Target, a DUF2635 domain-containing protein from Sphingomonadaceae: MNDLRYFRPQEGLTVRDPTDGQPLPAFGKGIVWSSYWQRRLDDGDIVPTDEKSVLAGTAKAEAAAEKAAGKKGDA

Starting binder, a 125-residue nanobody: EVQLVESGGGLVQPGGSLRLSCAASGFTSDKHVTAWFRQAPGKEREGVSGITHDGLREYYADSVKGRFTISSDNAKNTVYLQMNSLRPEDTAVYYCARSLGDSVPIRSISSYGYWGKGTLVTVSS

Predicted structure:
């Protein structure tokens, strides 16, 4: 059972996941909790969010990417 | 002895560019944050940008985001601040600072225990 928690970066900061080097999305990400992430929380680098907000942000980002890739704009 | 030496300051016209350098020596740990602060006459010293040695965290003040870029050459123990599209309000003494570890709030001035002497940037016609 993974300790999955939902966090987003503090405004103005770029916080990268050390496993892949990618920045956390502004809307947040589900994170398998570790001592690294606890230090990020303790240092004020990340703030809590929830699964609903992350899913909403992910869906919005995917829709924007599909629109950009299509370029046709047809309904 | 730990030293931070800034260079690259000067007089530029609005819209111009400068690159500041912060050369570090005497440090025994690679667990640190290096940041630029600035202080204009009559104002409090404020954070401009910072980056951790491992590159996993960085920040920019809203007032410089999109215009300034922080970068690190860890082989040379040097951090750079590329300042583009300079404005008169960017006029200040710019200080390089380094934290006492990397598990610290990187935007907080109290995280930084080592400071350079500063380099003056003047943006004026």
């Amino acid at each position: 059972m993974n300790d999955l928690r939902y966090f987003r970066p503090q405004e103005g900061l770029t916080v990268r996941d050390p496993t892949d080097g990618q920045p956390l999305p502004a809307f947040g990400k589900g994170i398998v909790w570790s001592s690294y992430w606890q230090r990020r929380l303790d240092d004020g680098d990340i703030v809590p969010t929830d699964e609903k907000s992350v899913l909403a942000g992910t869906a919005k980002a995917e829709a924007a990417a599909e629109k950009a890739a299509g370029k046709k704009g047809d309904a | 002895e730990v030293q931070l030496v800034e260079s690259g300051g000067g007089l530029v016209q609005p819209g111009g560019s400068l690159r500041l350098s912060c050369a570090a020596s005497g440090f025994t740990s690679d667990k640190h944050v290096t940041a630029w602060f600035r202080q204009a006459p009559g104002k409090e010293r404020e954070g401009v940008s910072g980056i951790t040695h491992d590159g996993l965290r960085e920040y920019y003040a809203d007032s410089v985001k999109g215009r300034f870029t922080i970068s690190s050459d860890n082989a040379k123990n040097t951090v750079y601040l590329q300042m583009n599209s300079l404005r008169p309000e960017d006029t200040a003494v710019y200080y390089c600072a380094r934290s006492l570890g990397d598990s610290v709030p990187i935007r907080s001035i109290s995280s930084y225990g080592y400071w350079g002497k500063g380099t003056l940037v003047t943006v004026s016609s």

The site on the target comprises a strand (L13, T14, V15), its flanking loops (Q10 to G12, R16 to P18), and a helical surface (Y36, R40, D43) followed by G44 and D45. The nanobody meets it mainly through CDR2 and CDR3. Numbering runs sequentially along each chain and follows no antibody scheme. All structures and binding effects are model predictions, and experiments might show otherwise. Each candidate is made from, and compared with, the best design so far, called the parent sequence.

## Candidate 1: the CDR2 segment

G55→Q + L56→F + R57→K alters CDR2. G55 grazes the target's R16, while L56 forms a backbone hydrogen bond with R16 and rests against R16, P18 and Y36. R57 lies near the target's R40 and forms salt bridges with D43 and D45.

In simulations of the complex, this variant is predicted to bind less favorably than the parent sequence and has no reliable pose. Lysine may bridge the acids less well than arginine's broad guanidinium group, but the three effects cannot be separated.

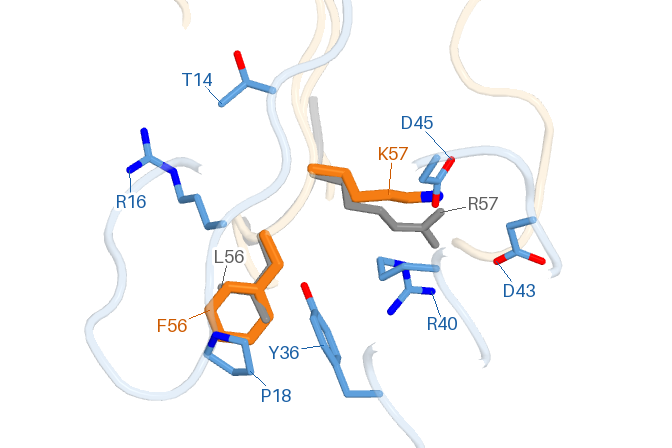
L56→F + R57→K near the target's R16, P18, Y36, D43 and D45, with old side chains gray, new ones orange and target residues blue. The close-ups each come from a single predicted structure, whose polar contacts are dashed; the text goes by what most predictions agree on, which may be fewer bonds.

## Candidate 2: leucine at 103

S103→L replaces a CDR3 serine that brushes the target's R39, R40 and D43. Its predicted effect is to reduce binding, and the placement of the nanobody becomes uncertain. A hydrophobic side chain may be poorly suited to such charged surroundings.

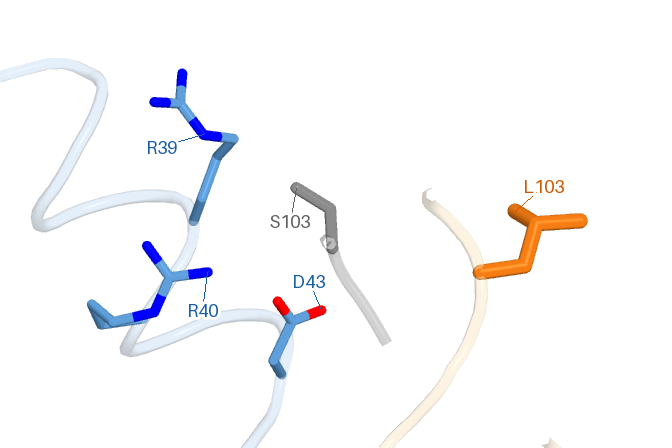
S103→L, overlaid on the parent pose, beside the target's R39, R40 and D43.

## Candidate 3: rings in both loops

L56→W + S103→H + P105→Y introduces aromatic rings where L56 meets the target's R16, P18 and Y36, S103 skirts the helix, and P105 rests on D43. Together, the mutations compromise predicted affinity. No dependable pose emerges, so crowding is a plausible cause that cannot be tied to any one ring.

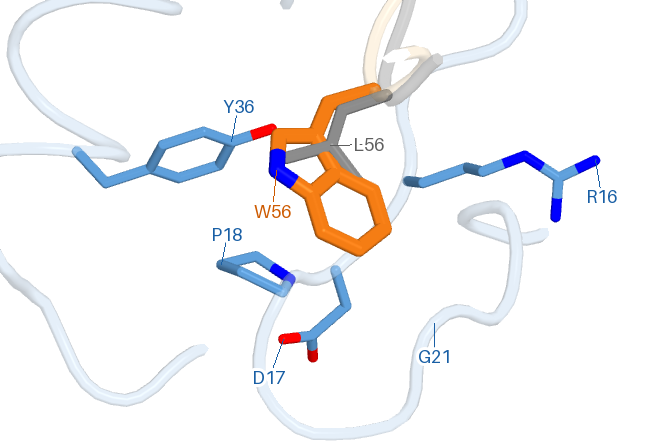
L56→W with the target's R16, D17, P18 and Y36.

## Candidate 4: positions 57, 59 and 104

R57→E + Y59→L + V104→P changes the arginine paired with the target's D43 and D45, a tyrosine lying against L13, and a valine just reaching D43. Versus the parent sequence, this variant is predicted to be the weaker binder, and its modelled pose is unreliable. Glutamate would face acids where arginine forms salt bridges, although the other mutations may also contribute.

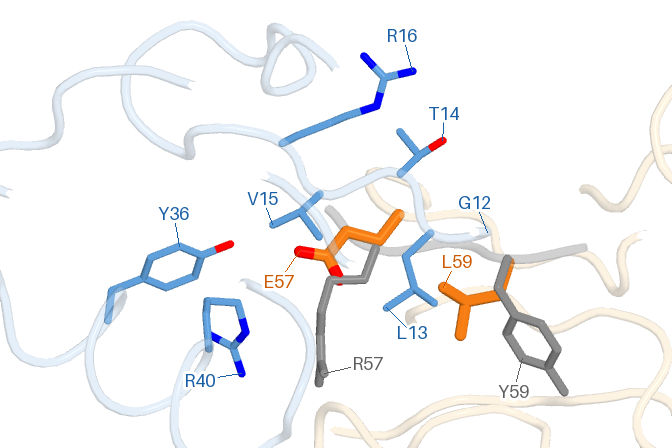
R57→E + Y59→L, overlaid on the parent pose, near the target's L13, T14 and R40.

## Candidate 5: glycine at 103

S103→G removes the side chain that lightly touches the target's R39, R40 and D43. The variant is predicted to bind less favorably than the parent sequence, without a well-defined pose. Since both enlarging and removing the side chain cost predicted binding, serine's small polar group may help to set the loop's shape.

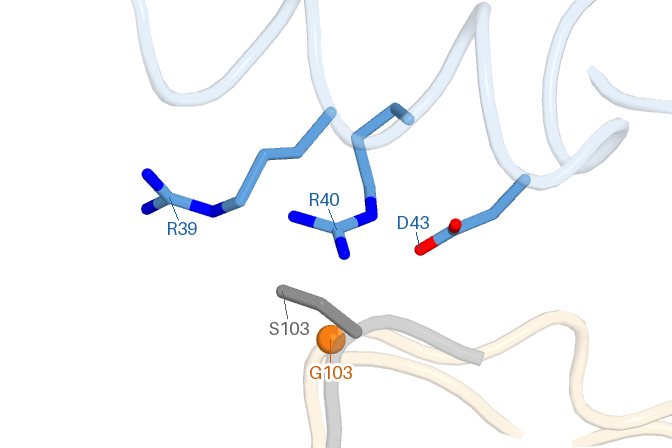
S103→G beside the target's R39, R40 and D43.

## Candidate 6: adjacent tryptophans

L56→W + R57→W replaces the leucine against the target's R16, P18 and Y36 and the arginine bridging D43 and D45. The computed result is reduced binding, with no settled arrangement of the two proteins. Tryptophan cannot form salt bridges, and two large rings may be hard to accommodate along the target's strand.

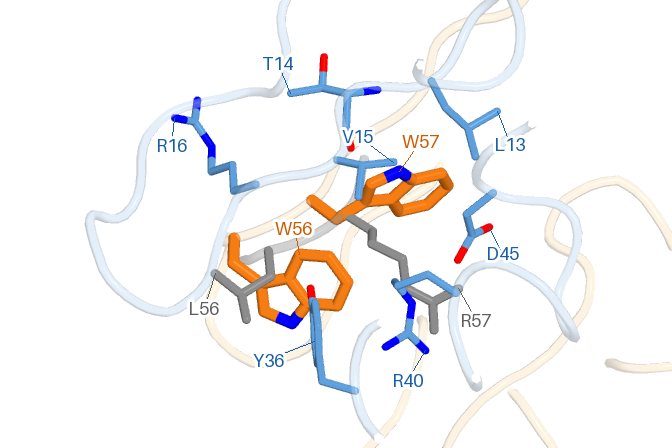
L56→W + R57→W, overlaid on the parent pose, near the target's R16, Y36, R40 and D45.

## Candidate 7: asparagine at 105

P105→N exchanges the CDR3 proline that rests on the target's D43 for a small polar residue. The mutation boosts predicted affinity, and this candidate becomes the parent sequence.

N105 makes only glancing contact with D43, so closer packing does not explain the gain. An amide may be a better neighbor for the carboxylate, or removing proline's backbone constraint may let the loop settle.

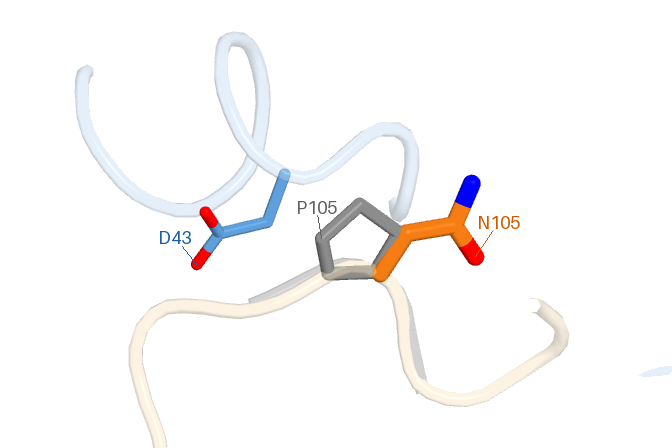
P105→N beside the target's D43.

## Candidate 8: a pair of glutamates

R57→E + S103→E + V104→I alters the salt-bridging arginine and two CDR3 residues at the fringe of the target's D43, with S103 also grazing R39. This variant is predicted to be a far weaker binder than the parent sequence, and it lacks a credible pose. Repulsion is a likely contributor, because both glutamates would approach the acidic end of the helix.

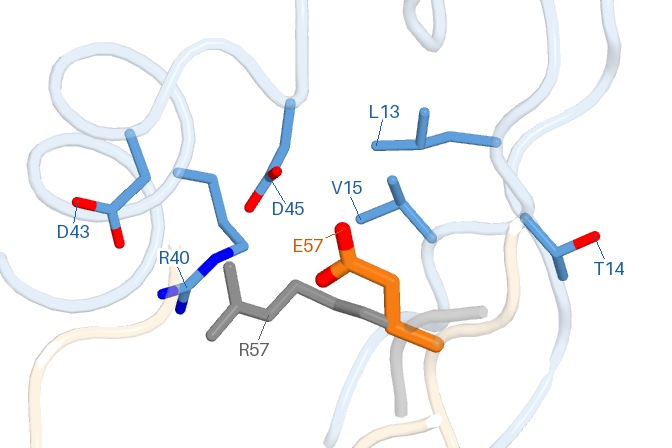
R57→E, overlaid on the parent pose, near the target's R40, D43 and D45.

## Candidate 9: asparagines at 59 and 104

Y59→N + V104→N replaces the ring against the target's L13 and the valine at the edge of D43. In simulations, the variant's computed binding is much less favorable than that of the parent sequence, and it finds no reliable position. A short amide probably covers L13 poorly, though the change at 104 may share responsibility.

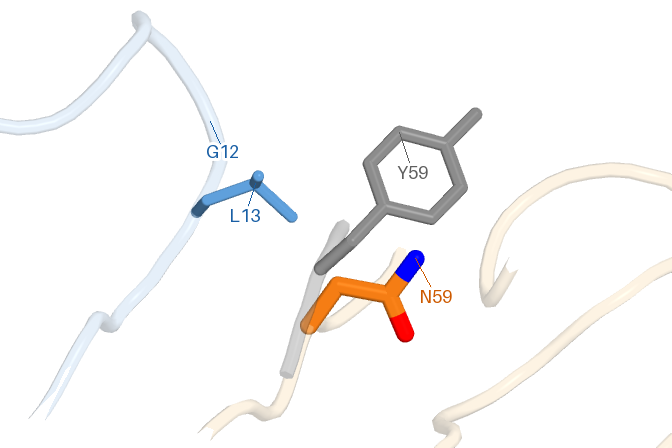
Y59→N near the target's G12 and L13.

## Candidate 10: phenylalanine at 105

N105→F puts an aromatic ring in place of the asparagine that brushes the target's D43. The modelled effect is a sharp reduction in binding, and the pose becomes uncertain. Considered alongside proline and asparagine, this suggests that large nonpolar groups fit poorly beside the carboxylate.

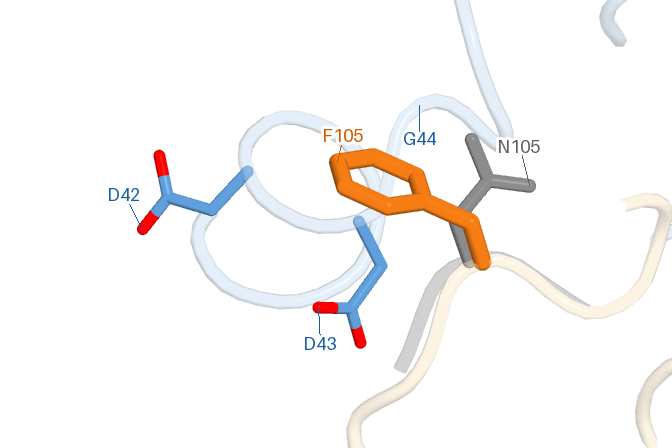
N105→F near the target's D42, D43 and G44.

## Candidate 11: lysine at 103

S103→K adds a positive charge where serine lightly meets the target's R39 and D43. The mutation severely compromises predicted affinity and leaves no trustworthy pose. Lysine could pair with D43, but it would also approach R39. As leucine and glycine also lose ground, the position seems to need serine's size and polarity more than any charge.

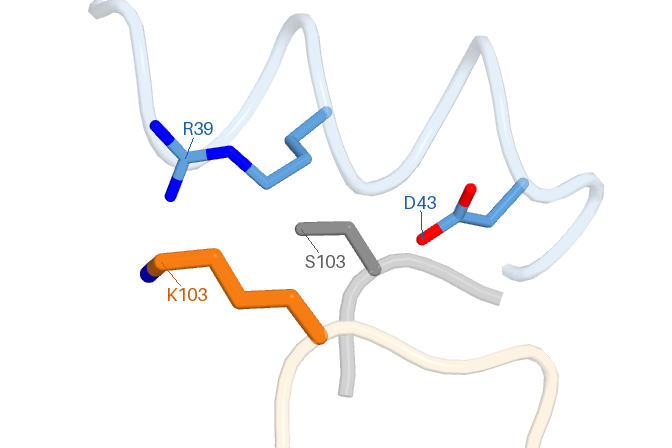
S103→K beside the target's R39 and D43.

## Candidate 12: positions 55 and 56

G55→R + L56→M changes the glycine grazing the target's R16 and the leucine that bonds to the R16 backbone and contacts P18 and Y36. Versus the parent sequence, this variant is expected to be the stronger binder, and both mutations are carried forward.

R55 still only skims R16. M56 keeps the backbone bond and the packing against R16 and P18, but loses Y36. Nearby, the binder's Y59 gains contact with G12, while its E58 stops packing against T14. Flexible methionine may let the segment reseat along the strand, but neither mutation is tested alone.

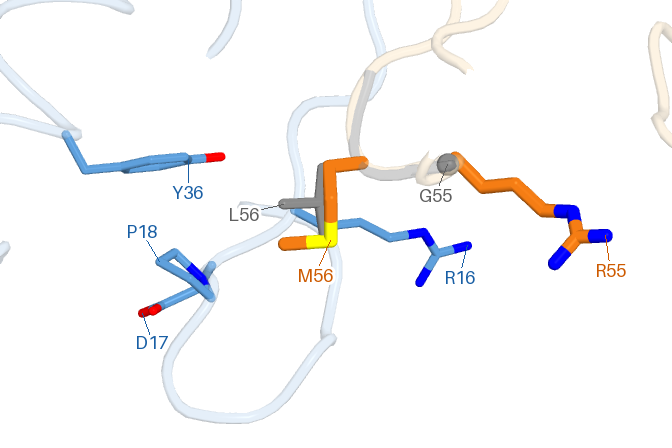
G55→R + L56→M with the target's R16, D17, P18 and Y36.

## Candidate 13: positions 58, 59 and 107

E58→D + Y59→K + R107→N acts around the target's strand. E58 forms a backbone hydrogen bond with T14, and Y59 covers G12 and L13. R107 now lies against Q10 and L13 and hydrogen-bonds to the G44 backbone.

The modelled complex is far less favorable than that of the parent sequence, with no dependable pose. Aspartate could in principle keep the backbone bond, so disturbed packing around L13 is the likelier explanation, though it is not isolated.

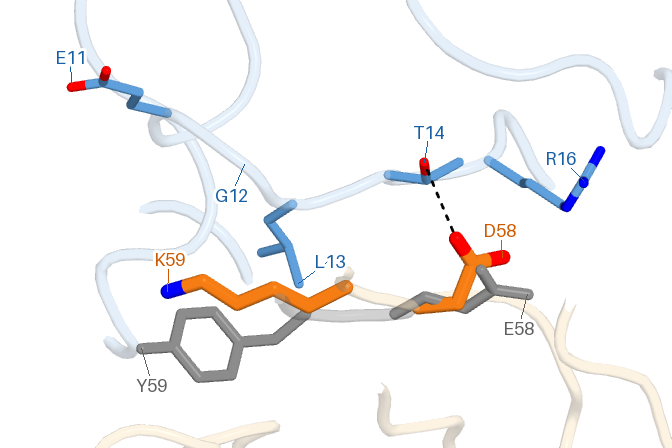
E58→D + Y59→K near the target's G12, L13 and T14.

## Candidate 14: nonpolar residues at 59 and 105

Y59→F + N105→L removes the hydroxyl from the ring on the target's G12 and L13 and replaces the amide near D43. The pair is predicted to reduce binding.

F59 retains L13 but loses G12, and L105 presses against D43. The binder's E58 regains packing on T14, while R107 loses its packing on Q10 and gains a hydrogen bond to the E11 backbone. The new contacts evidently do not compensate, perhaps because the hydroxyl matters or because leucine shields the D43 charge from water.

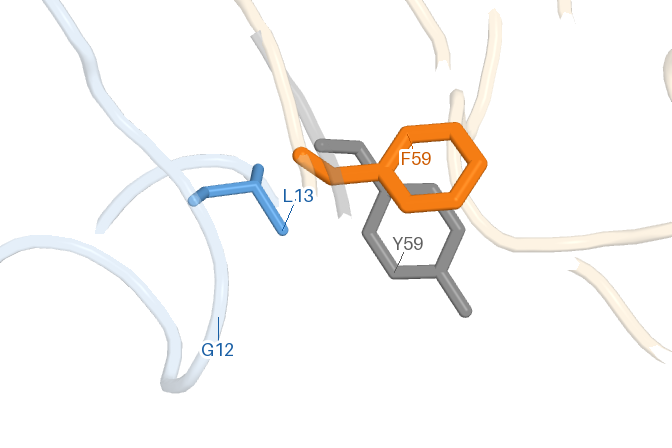
Y59→F beside the target's G12 and L13.

## Candidate 15: lysine at 107

R107→K keeps the charge of the residue that contacts the target's Q10 and L13 and bonds to the G44 backbone. The mutation greatly compromises predicted affinity, and no convincing pose remains. Charge alone is therefore insufficient. Arginine's reach and flat, hydrogen-bonding head probably allow it to span both parts of the site.

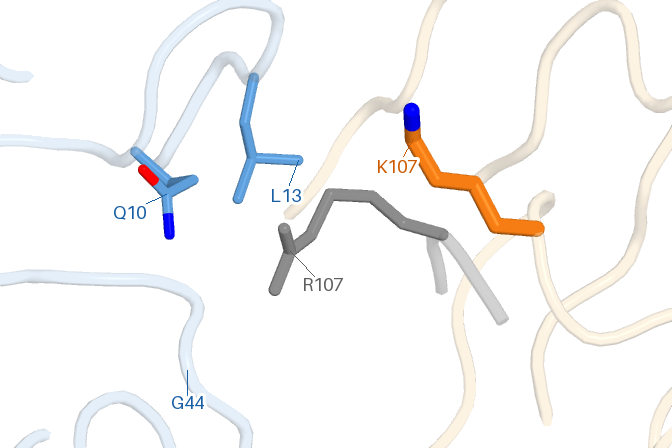
R107→K with the target's Q10, L13 and G44.

## Candidate 16: elsewhere in CDR3

L100→K + G101→T + G113→A changes three residues with no persistent target contact. The variant is predicted to be a stronger binder than the parent sequence, which it replaces.

The new residues also make no lasting contact, and the binder's I106 stops packing against the target's L13, so the contacts do not explain the gain. Replacing glycines may stiffen CDR3, but no single mutation can be credited.

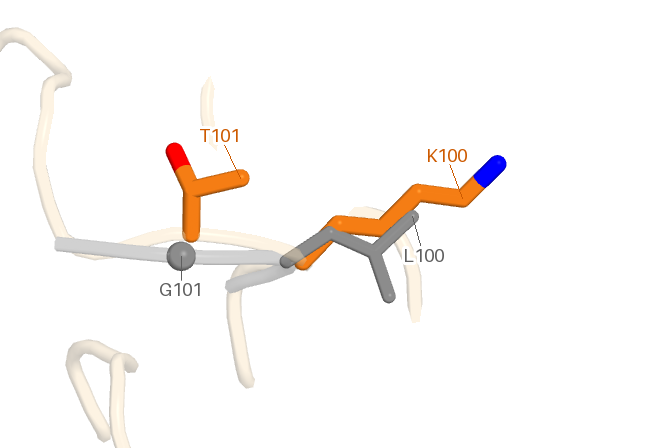
L100→K + G101→T, with no target residue close enough to be drawn.

## Candidate 17: positions 32 and 108

H32→Y + S108→L alters a CDR1 and a CDR3 residue, neither in steady contact with the target. In simulations, the variant is predicted to bind about as favorably as the parent sequence, which is retained. Neither new side chain engages the target. The binder's R107 loses its bond to the G44 backbone, suggesting that this bond is only part of arginine's contribution.

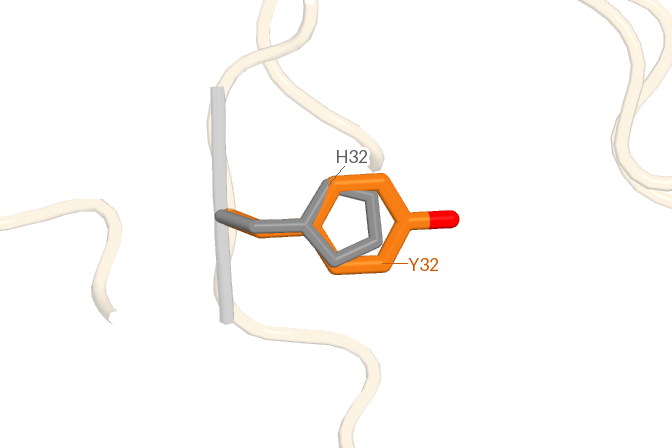
H32→Y, with no target residue near enough to be shown.

## Candidate 18: positions 32, 108 and 109

H32→Y + S108→L + I109→E repeats that pair and changes an isoleucine that also lacks steady target contact. The combination leaves predicted binding essentially as it was, and the parent sequence stays. All three new residues remain outside the interface, which probably explains the tolerance.

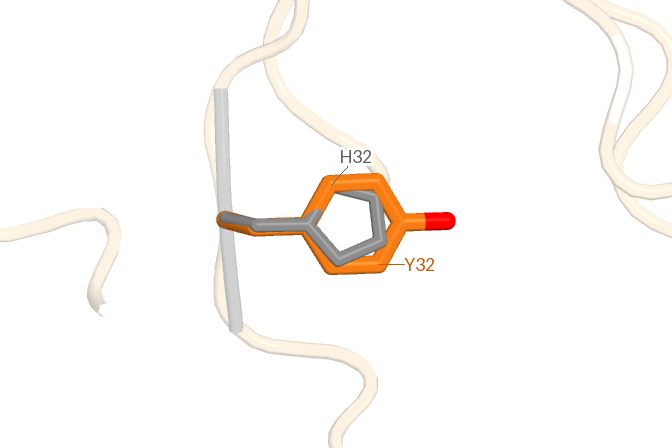
H32→Y in the triple variant, with no target residue within drawing range.

## The resulting design

Candidate 16 is the best design overall, carrying G55→R + L56→M + L100→K + G101→T + P105→N + G113→A. It is predicted to bind far better than the starting nanobody, although its modelled interface is only moderately certain.

Final sequence: EVQLVESGGGLVQPGGSLRLSCAASGFTSDKHVTAWFRQAPGKEREGVSGITHDRMREYYADSVKGRFTISSDNAKNTVYLQMNSLRPEDTAVYYCARSKTDSVNIRSISSYAYWGKGTLVTVSS

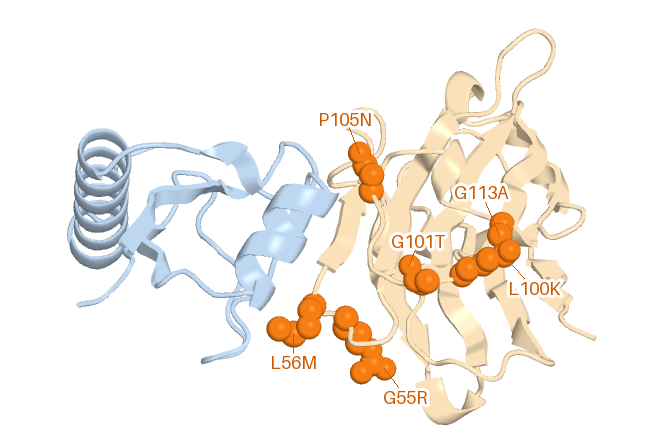
The whole final complex, with the target pale blue, the binder pale orange and side chains that differ from the start as orange spheres.

The predictions favor a binder that follows the target's strand through backbone hydrogen bonds, from M56 to R16, E58 to T14 and framework Y60 to G12. Along this segment they favor a flexible hydrophobic residue at 56 against R16 and P18, arginine at 57 to pair with D43 and D45, and tyrosine at 59 over G12 and L13. These side-chain preferences rest on combined mutations. Single mutations give firmer support to arginine at 107, spanning Q10, L13 and G44, and to small polar residues beside the helix, namely serine at 103 and asparagine at 105.

The predictions disfavor lysine in place of R107, replacement of S103, and large nonpolar groups at 105. Less certainly, they also disfavor aromatic residues at 56 and acids facing D43 and D45. Away from the interface, positions 32, 108 and 109 tolerate the changes tried, while the joint change at 100, 101 and 113 suggests that CDR3 can improve predicted binding through residues that make no steady contact with the target.